Designing a Minibinder for an HPr Protein

A leucine on one of the target's helices touches both binding helices of the starting design, an 81-residue minibinder. The target is a putative phosphocarrier protein HPr from Amygdalobacter. Every structure and outcome here is computed by prediction, not measured.

Target sequence: MVQKVVKFHCHANEQMKLVANLIQKASGYQSHISLETNGRKANCKSLLGMMSLGMQDDCEITITCDGADENEAIEDLVGYLSK

Starting design: GDDDDDDDEEEIKVVIQIAELLIEDLDNDDDNDYDYDPVFRRLRRYFRRKLKQAKSIKDRSPEAQAAIKLLEEVLEKMESQ

Here is the predicted structure of the unmutated complex.
Amino acid sequence: MVQKVVKFHCHANEQMKLVANLIQKASGYQSHISLETNGRKANCKSLLGMMSLGMQDDCEITITCDGADENEAIEDLVGYLSK
Amino acid sequence: GDDDDDDDEEEIKVVIQIAELLIEDLDNDDDNDYDYDPVFRRLRRYFRRKLKQAKSIKDRSPEAQAAIKLLEEVLEKMESQ
Repeated sequence: MVQKVVKFHCHANEQMKLVANLIQKASGYQSHISLETNGRKANCKSLLGMMSLGMQDDCEITITCDGADENEAIEDLVGYLSK
Repeated sequence: GDDDDDDDEEEIKVVIQIAELLIEDLDNDDDNDYDYDPVFRRLRRYFRRKLKQAKSIKDRSPEAQAAIKLLEEVLEKMESQ
């Protein structure tokens, strides 16, 4: 299990594109992947969960990856979210 | 993309992805707590807007036509809640 905190940056216009892309990236890994922000936690492979998080620009997100490819998954997701 | 209007292809692909992901979550059907009610309203509004945009395209690609069909199905499914 690996965990990192990242600062999230996204324009409001592109939130749906980012959510879809993030779920797609997460689904490409075998690891269980969760995001936590605003006291809420969601499975990164679940649309309803991800939209319930209330991810907003400039918020801190904790990413947790647990599985065989956890190191690859967390580096990819952190890199994507922190740009 | 500051040099073209090919954003429609990207938007259509995202819309299809979002619709398919919602269908999967609905098939997993949890106890439908209030936390999802505002999310359903935002998704319904998003899908209705995207459906209208896709139908306004005169020379539709096969992917755009598939998106229209999927969006109509998803909206009907959400309406039957």

That leucine is the target's L48. Its neighbours L47, M51 and M16 extend a nonpolar surface, bordered by polar groups such as K17, R40 and S46. Each step makes one or more swaps in the current lead, the best binder so far, and is compared with it.

1. What does Y36→F + R42→I do in the binder's second helix? Prediction: binding is about the same, so the starting design remains the current lead. F36 keeps tyrosine's contact with target L48 and adds target S52. I42 rests against target M51, whose backbone arginine had hydrogen-bonded. Together, the two more nonpolar side chains bring no clear advantage.

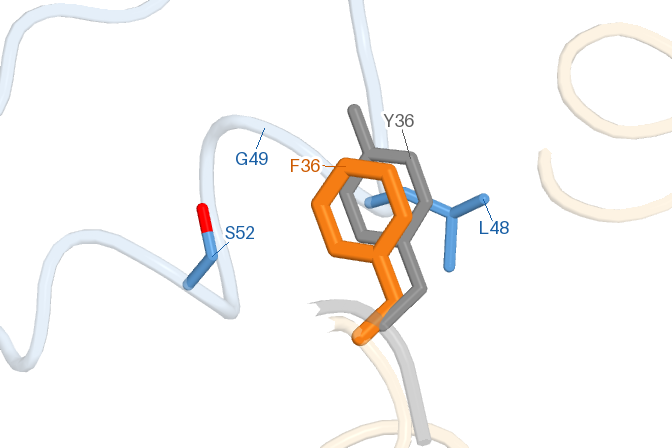
Y36→F beside target L48, G49 and S52, with the old side chain gray, the new one orange and target residues blue. Each close-up shows one of several predicted models, with close polar atoms joined by dashes; a bond that most other predictions lack is treated as absent in the text.

2. What about R42→V alone? Prediction: binding holds level, and the swap is dropped. Valine also trades the backbone hydrogen bond for nonpolar contact with target M51, while binder Y36 picks up target S52. Arginine's bond appears replaceable.

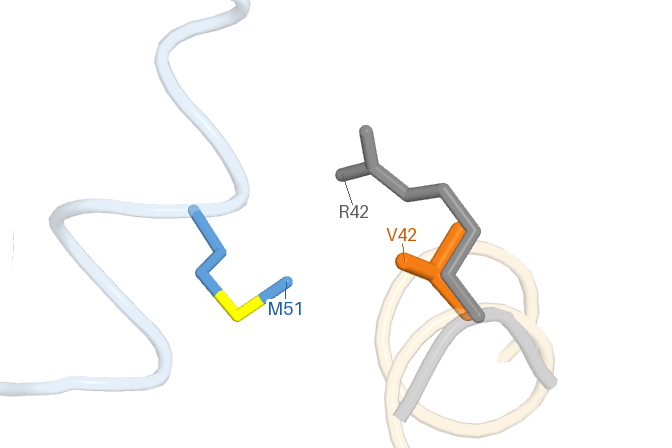
R42→V next to target M51.

3. How does D30→I, in the loop between the binding helices, fare? Prediction: binding is stronger, and this becomes the current lead. Aspartate had no lasting contact with the target, whereas isoleucine lies against target L48. Binder Y34 also gains contact with target R40. Covering an exposed leucine with a branched hydrocarbon plausibly sheds water more favorably than a carboxylate could.

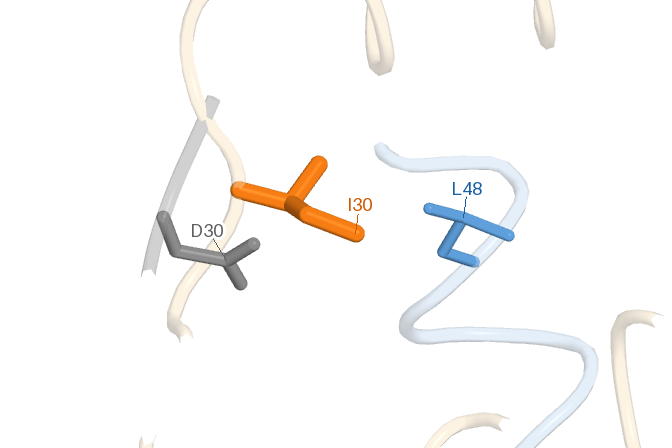
D30→I near target L48.

4. What follows from Y34→R, further along the loop? Prediction: binding neither gains nor loses, so tyrosine stays. Its ring lay against target R40 and S52; arginine instead hydrogen-bonds to S52 and the backbone of target K41. The two ways of meeting this polar edge seem comparable.

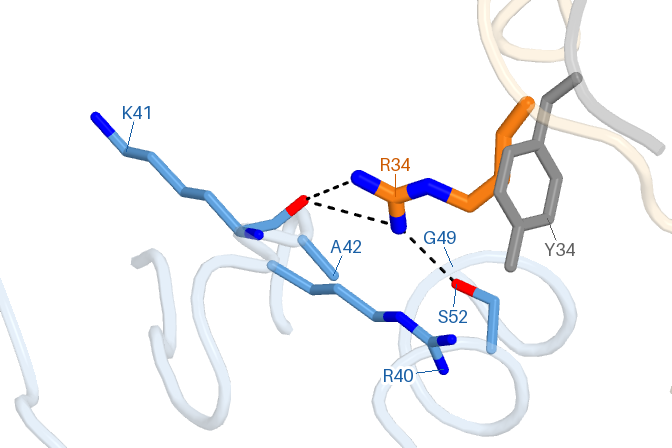
Y34→R among target R40, K41 and S52.

5. What happens with the loop swap D33→V? Prediction: binding is essentially unchanged, and the current lead stands. Valine reaches target L48, where aspartate had no regular partner. Binder Y34 gains hydrogen bonds to target K41 and S52, and binder D35 forms a salt bridge with target R40. However, binder Y36 and F40 lose target L48, and binder L22 loses target L47, so gains and losses may cancel.

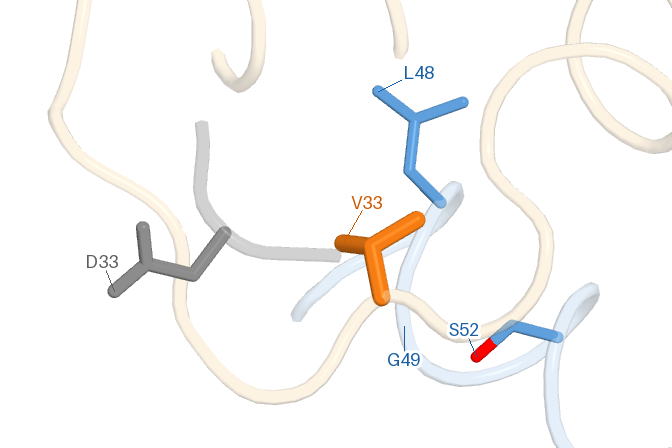
D33→V near target L48 and S52, with the old binder laid onto the new pose.

6. Where does Y46→M, in the second helix, take us? Prediction: there is no real change in binding, and the swap is set aside. Like tyrosine, the flexible methionine meets target M16. The first helix gains contacts with target M16 and A20, while binder D25 and I30 ease off target L48 and binder R42 off target M51.

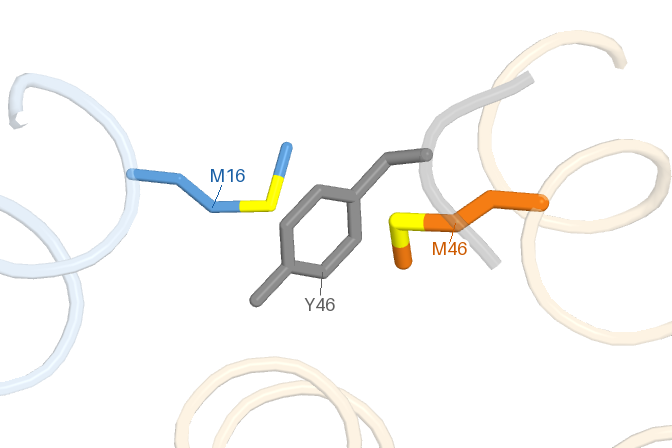
Y46→M beside target M16.

7. What is the effect of Y34→T? Prediction: binding stays about even, leaving the current lead in place. The short threonine gives up tyrosine's contacts with target R40 and S52, while binder R42 recovers its hydrogen bond to the target M51 backbone. The ring's contacts seem to be worth little here.

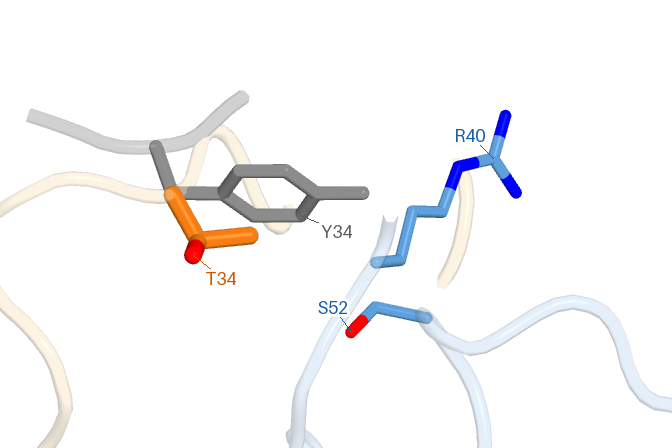
Y34→T with target R40 and S52.

8. How does the second helix take L43→Y? Prediction: binding is far weaker, and leucine is retained. Leucine sat against target L47 and M51; with tyrosine, the binder has no reliable modelled placement. A bulky, rigid ring probably cannot fit this nonpolar spot, though there are no trustworthy new contacts to confirm it.

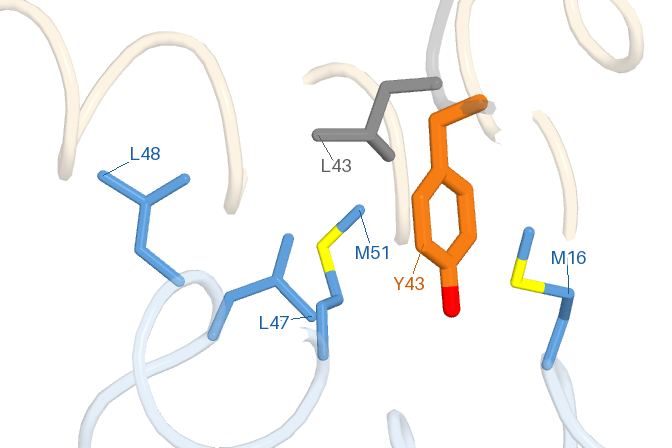
L43→Y amid target M16, L47, L48 and M51.

9. What comes of E24→R + P38→R, one swap in each binding helix? Prediction: stronger binding makes this the current lead. Neither original residue held on to the target. R24 now reaches the backbone of target K45, where arginine can donate a hydrogen bond that glutamate cannot. R38 finds no steady partner, and binder Y34 loses target S52. The new bond may help, but so may the altered charge or the removal of a proline from a helix, so neither swap gets sole credit.

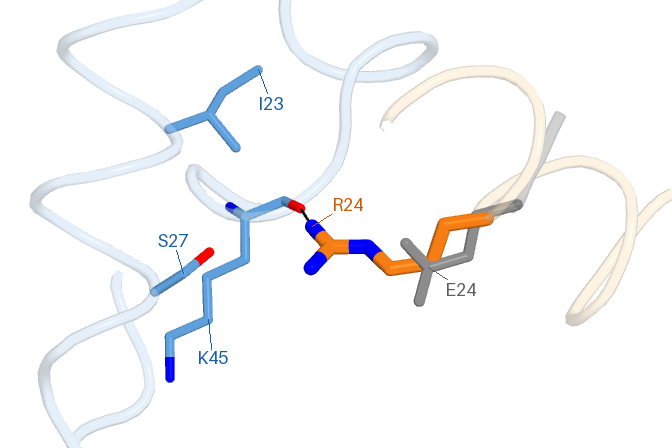
E24→R near target I23, S27 and K45.

10. And L43→W + Y46→M? Prediction: binding is much weaker, and both swaps are discarded. Leucine had touched target L47 and M51, and tyrosine target M16; now no dependable arrangement emerges. Methionine was tolerated in step 6 and a ring at binder position 43 was not in step 8, so tryptophan's bulk is the likelier cause, although this pair cannot establish that.

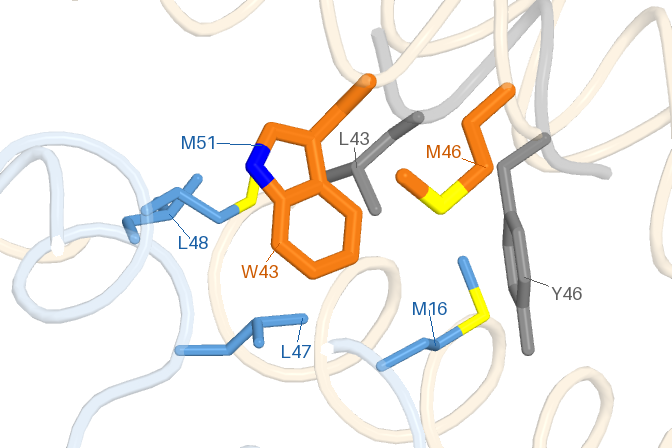
L43→W + Y46→M around target M16, L47, L48 and M51.

11. What does Y46→V change? Prediction: binding is comparable, and tyrosine remains. Even the small valine keeps contact with target M16. Binder R42 gains a hydrogen bond to target Q15 and touches M16, while binder E10 loses its salt bridge with target K17. Position 46 apparently accepts nonpolar surfaces of several sizes.

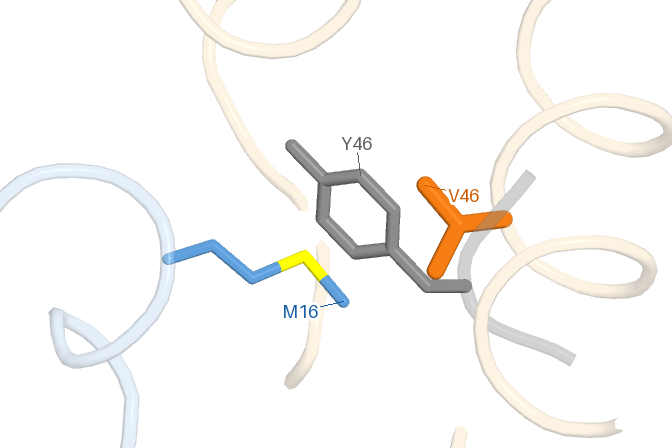
Y46→V against target M16.

12. What does L22→Y do in the first helix? Prediction: binding is weaker, so the current lead is kept. Leucine touched both target L47 and L48, but tyrosine touches only L48. Binder V39 gains L48 as binder F40 loses it. The larger ring may disturb how the two helices close around this leucine pair.

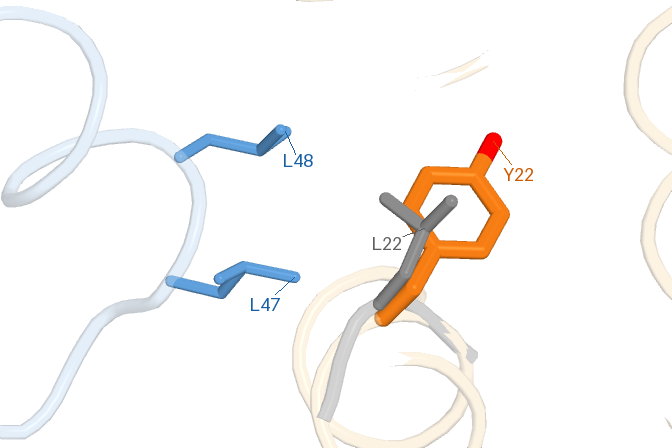
L22→Y beside target L47 and L48.

13. How does D33→V fare with R24 and R38 present? Prediction: binding is stronger, and the swap joins the current lead. Valine again supplies a contact with target L48 that aspartate lacked, and binder Y34 again hydrogen-bonds to target K41 and S52. Binder R24 adds a hydrogen bond to target S27. Only binder F40 loses its hold on L48, so the smaller sacrifice may explain the difference from step 5. A swap's value can depend on the sequence around it.

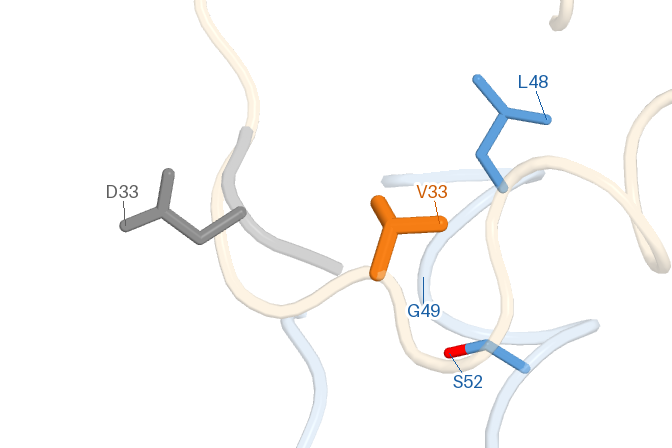
D33→V by target L48 and S52, with the old binder superimposed on the new pose.

14. What results from Q17→H in the first helix? Prediction: weaker binding, so glutamine stays. Its amide hydrogen-bonded to target Q24, whereas histidine simply leans on target A20. The stiffer ring presumably cannot position a polar group for the same bond.

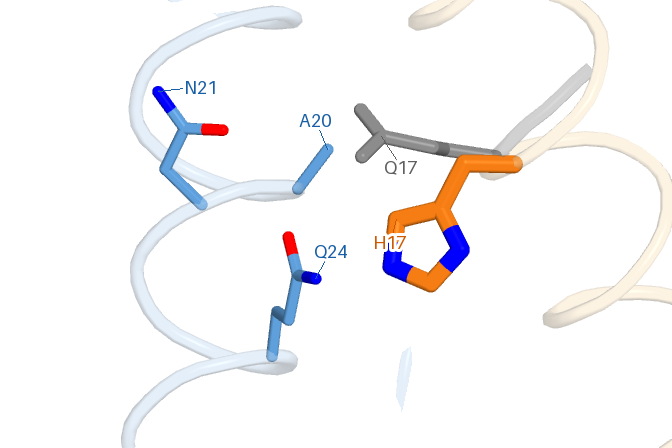
Q17→H with target A20, N21 and Q24.

15. What about D25→S in the same helix? Prediction: binding is far weaker, and aspartate is kept. Its carboxylate hydrogen-bonded to target S46 and the backbones of target L47 and L48, an arrangement typical of an acid capping the start of a helix. Serine only touches L48. Binder R24 also loses its bond to target K45, and binder L43 loses target L47. A short, neutral hydroxyl seems unable to replace this anchor.

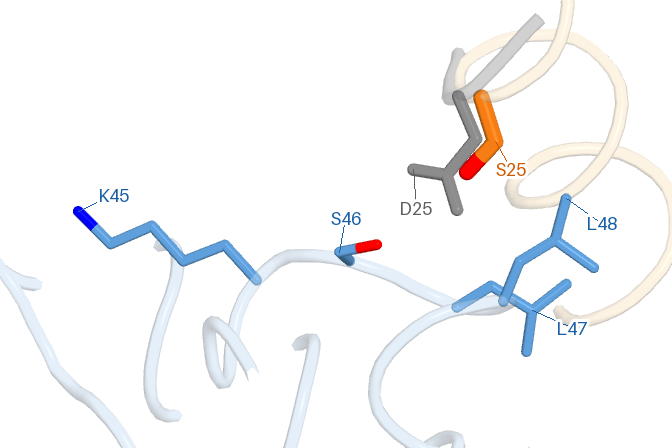
D25→S beside target K45, S46, L47 and L48.

16. What does Y34→P do to the loop? Prediction: binding is much as before, and the current lead is unchanged. Proline still touches target R40 but gives up tyrosine's contact with target S52 and its hydrogen bonds to S52 and target K41. The contacts do not explain why these losses cost so little.

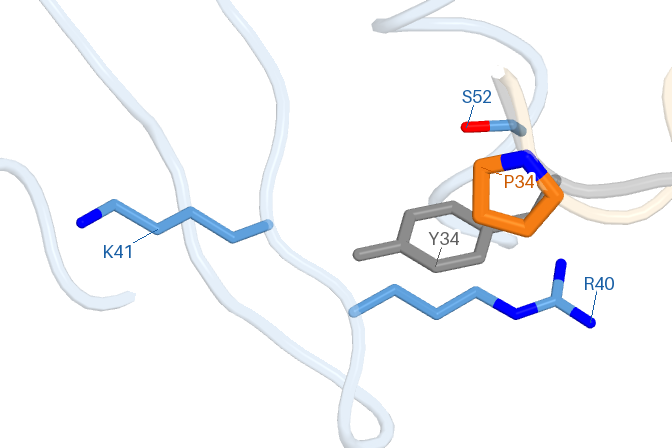
Y34→P near target R40, K41 and S52.

The best design is the one from step 13. It carries E24→R + D30→I + D33→V + P38→R, and its predicted binding is far stronger than that of the starting design, with a confidently modelled interface.

Final design: GDDDDDDDEEEIKVVIQIAELLIRDLDNDIDNVYDYDRVFRRLRRYFRRKLKQAKSIKDRSPEAQAAIKLLEEVLEKMESQ

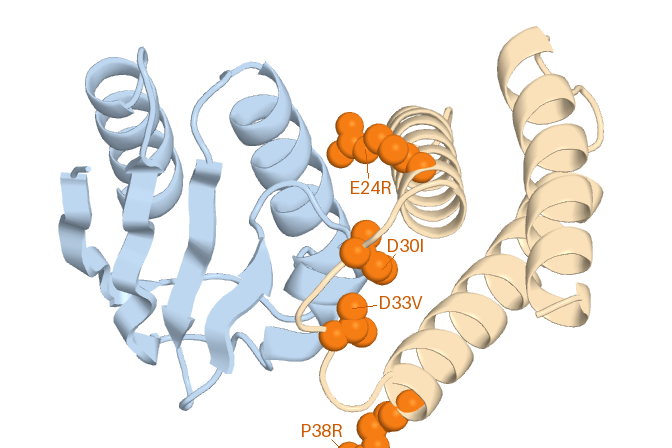
The final complex, with the target pale blue, the binder pale orange and side chains that differ from the start as orange spheres.

What does this target want from a binder? The predictions favor aspartate at binder position 25, bonded to target S46 and the L47 and L48 backbones, with aliphatic side chains around it. Binder L43 covers target L47 and M51, while binder L22, I30 and V33 surround target L48, the valine helping only once R24 and R38 are present. Binder I18, L21 and V39 complete this nonpolar face but are untested.

At the rim, the predictions favor binder Q17 facing target Q24, and the arginine pair at binder positions 24 and 38, of which only R24 steadily touches the target. Binder positions 34, 42 and 46 tolerate varied side chains. They disfavor large aromatic rings at binder positions 22 and 43, histidine at 17 and, especially, serine in place of the anchoring aspartate at 25.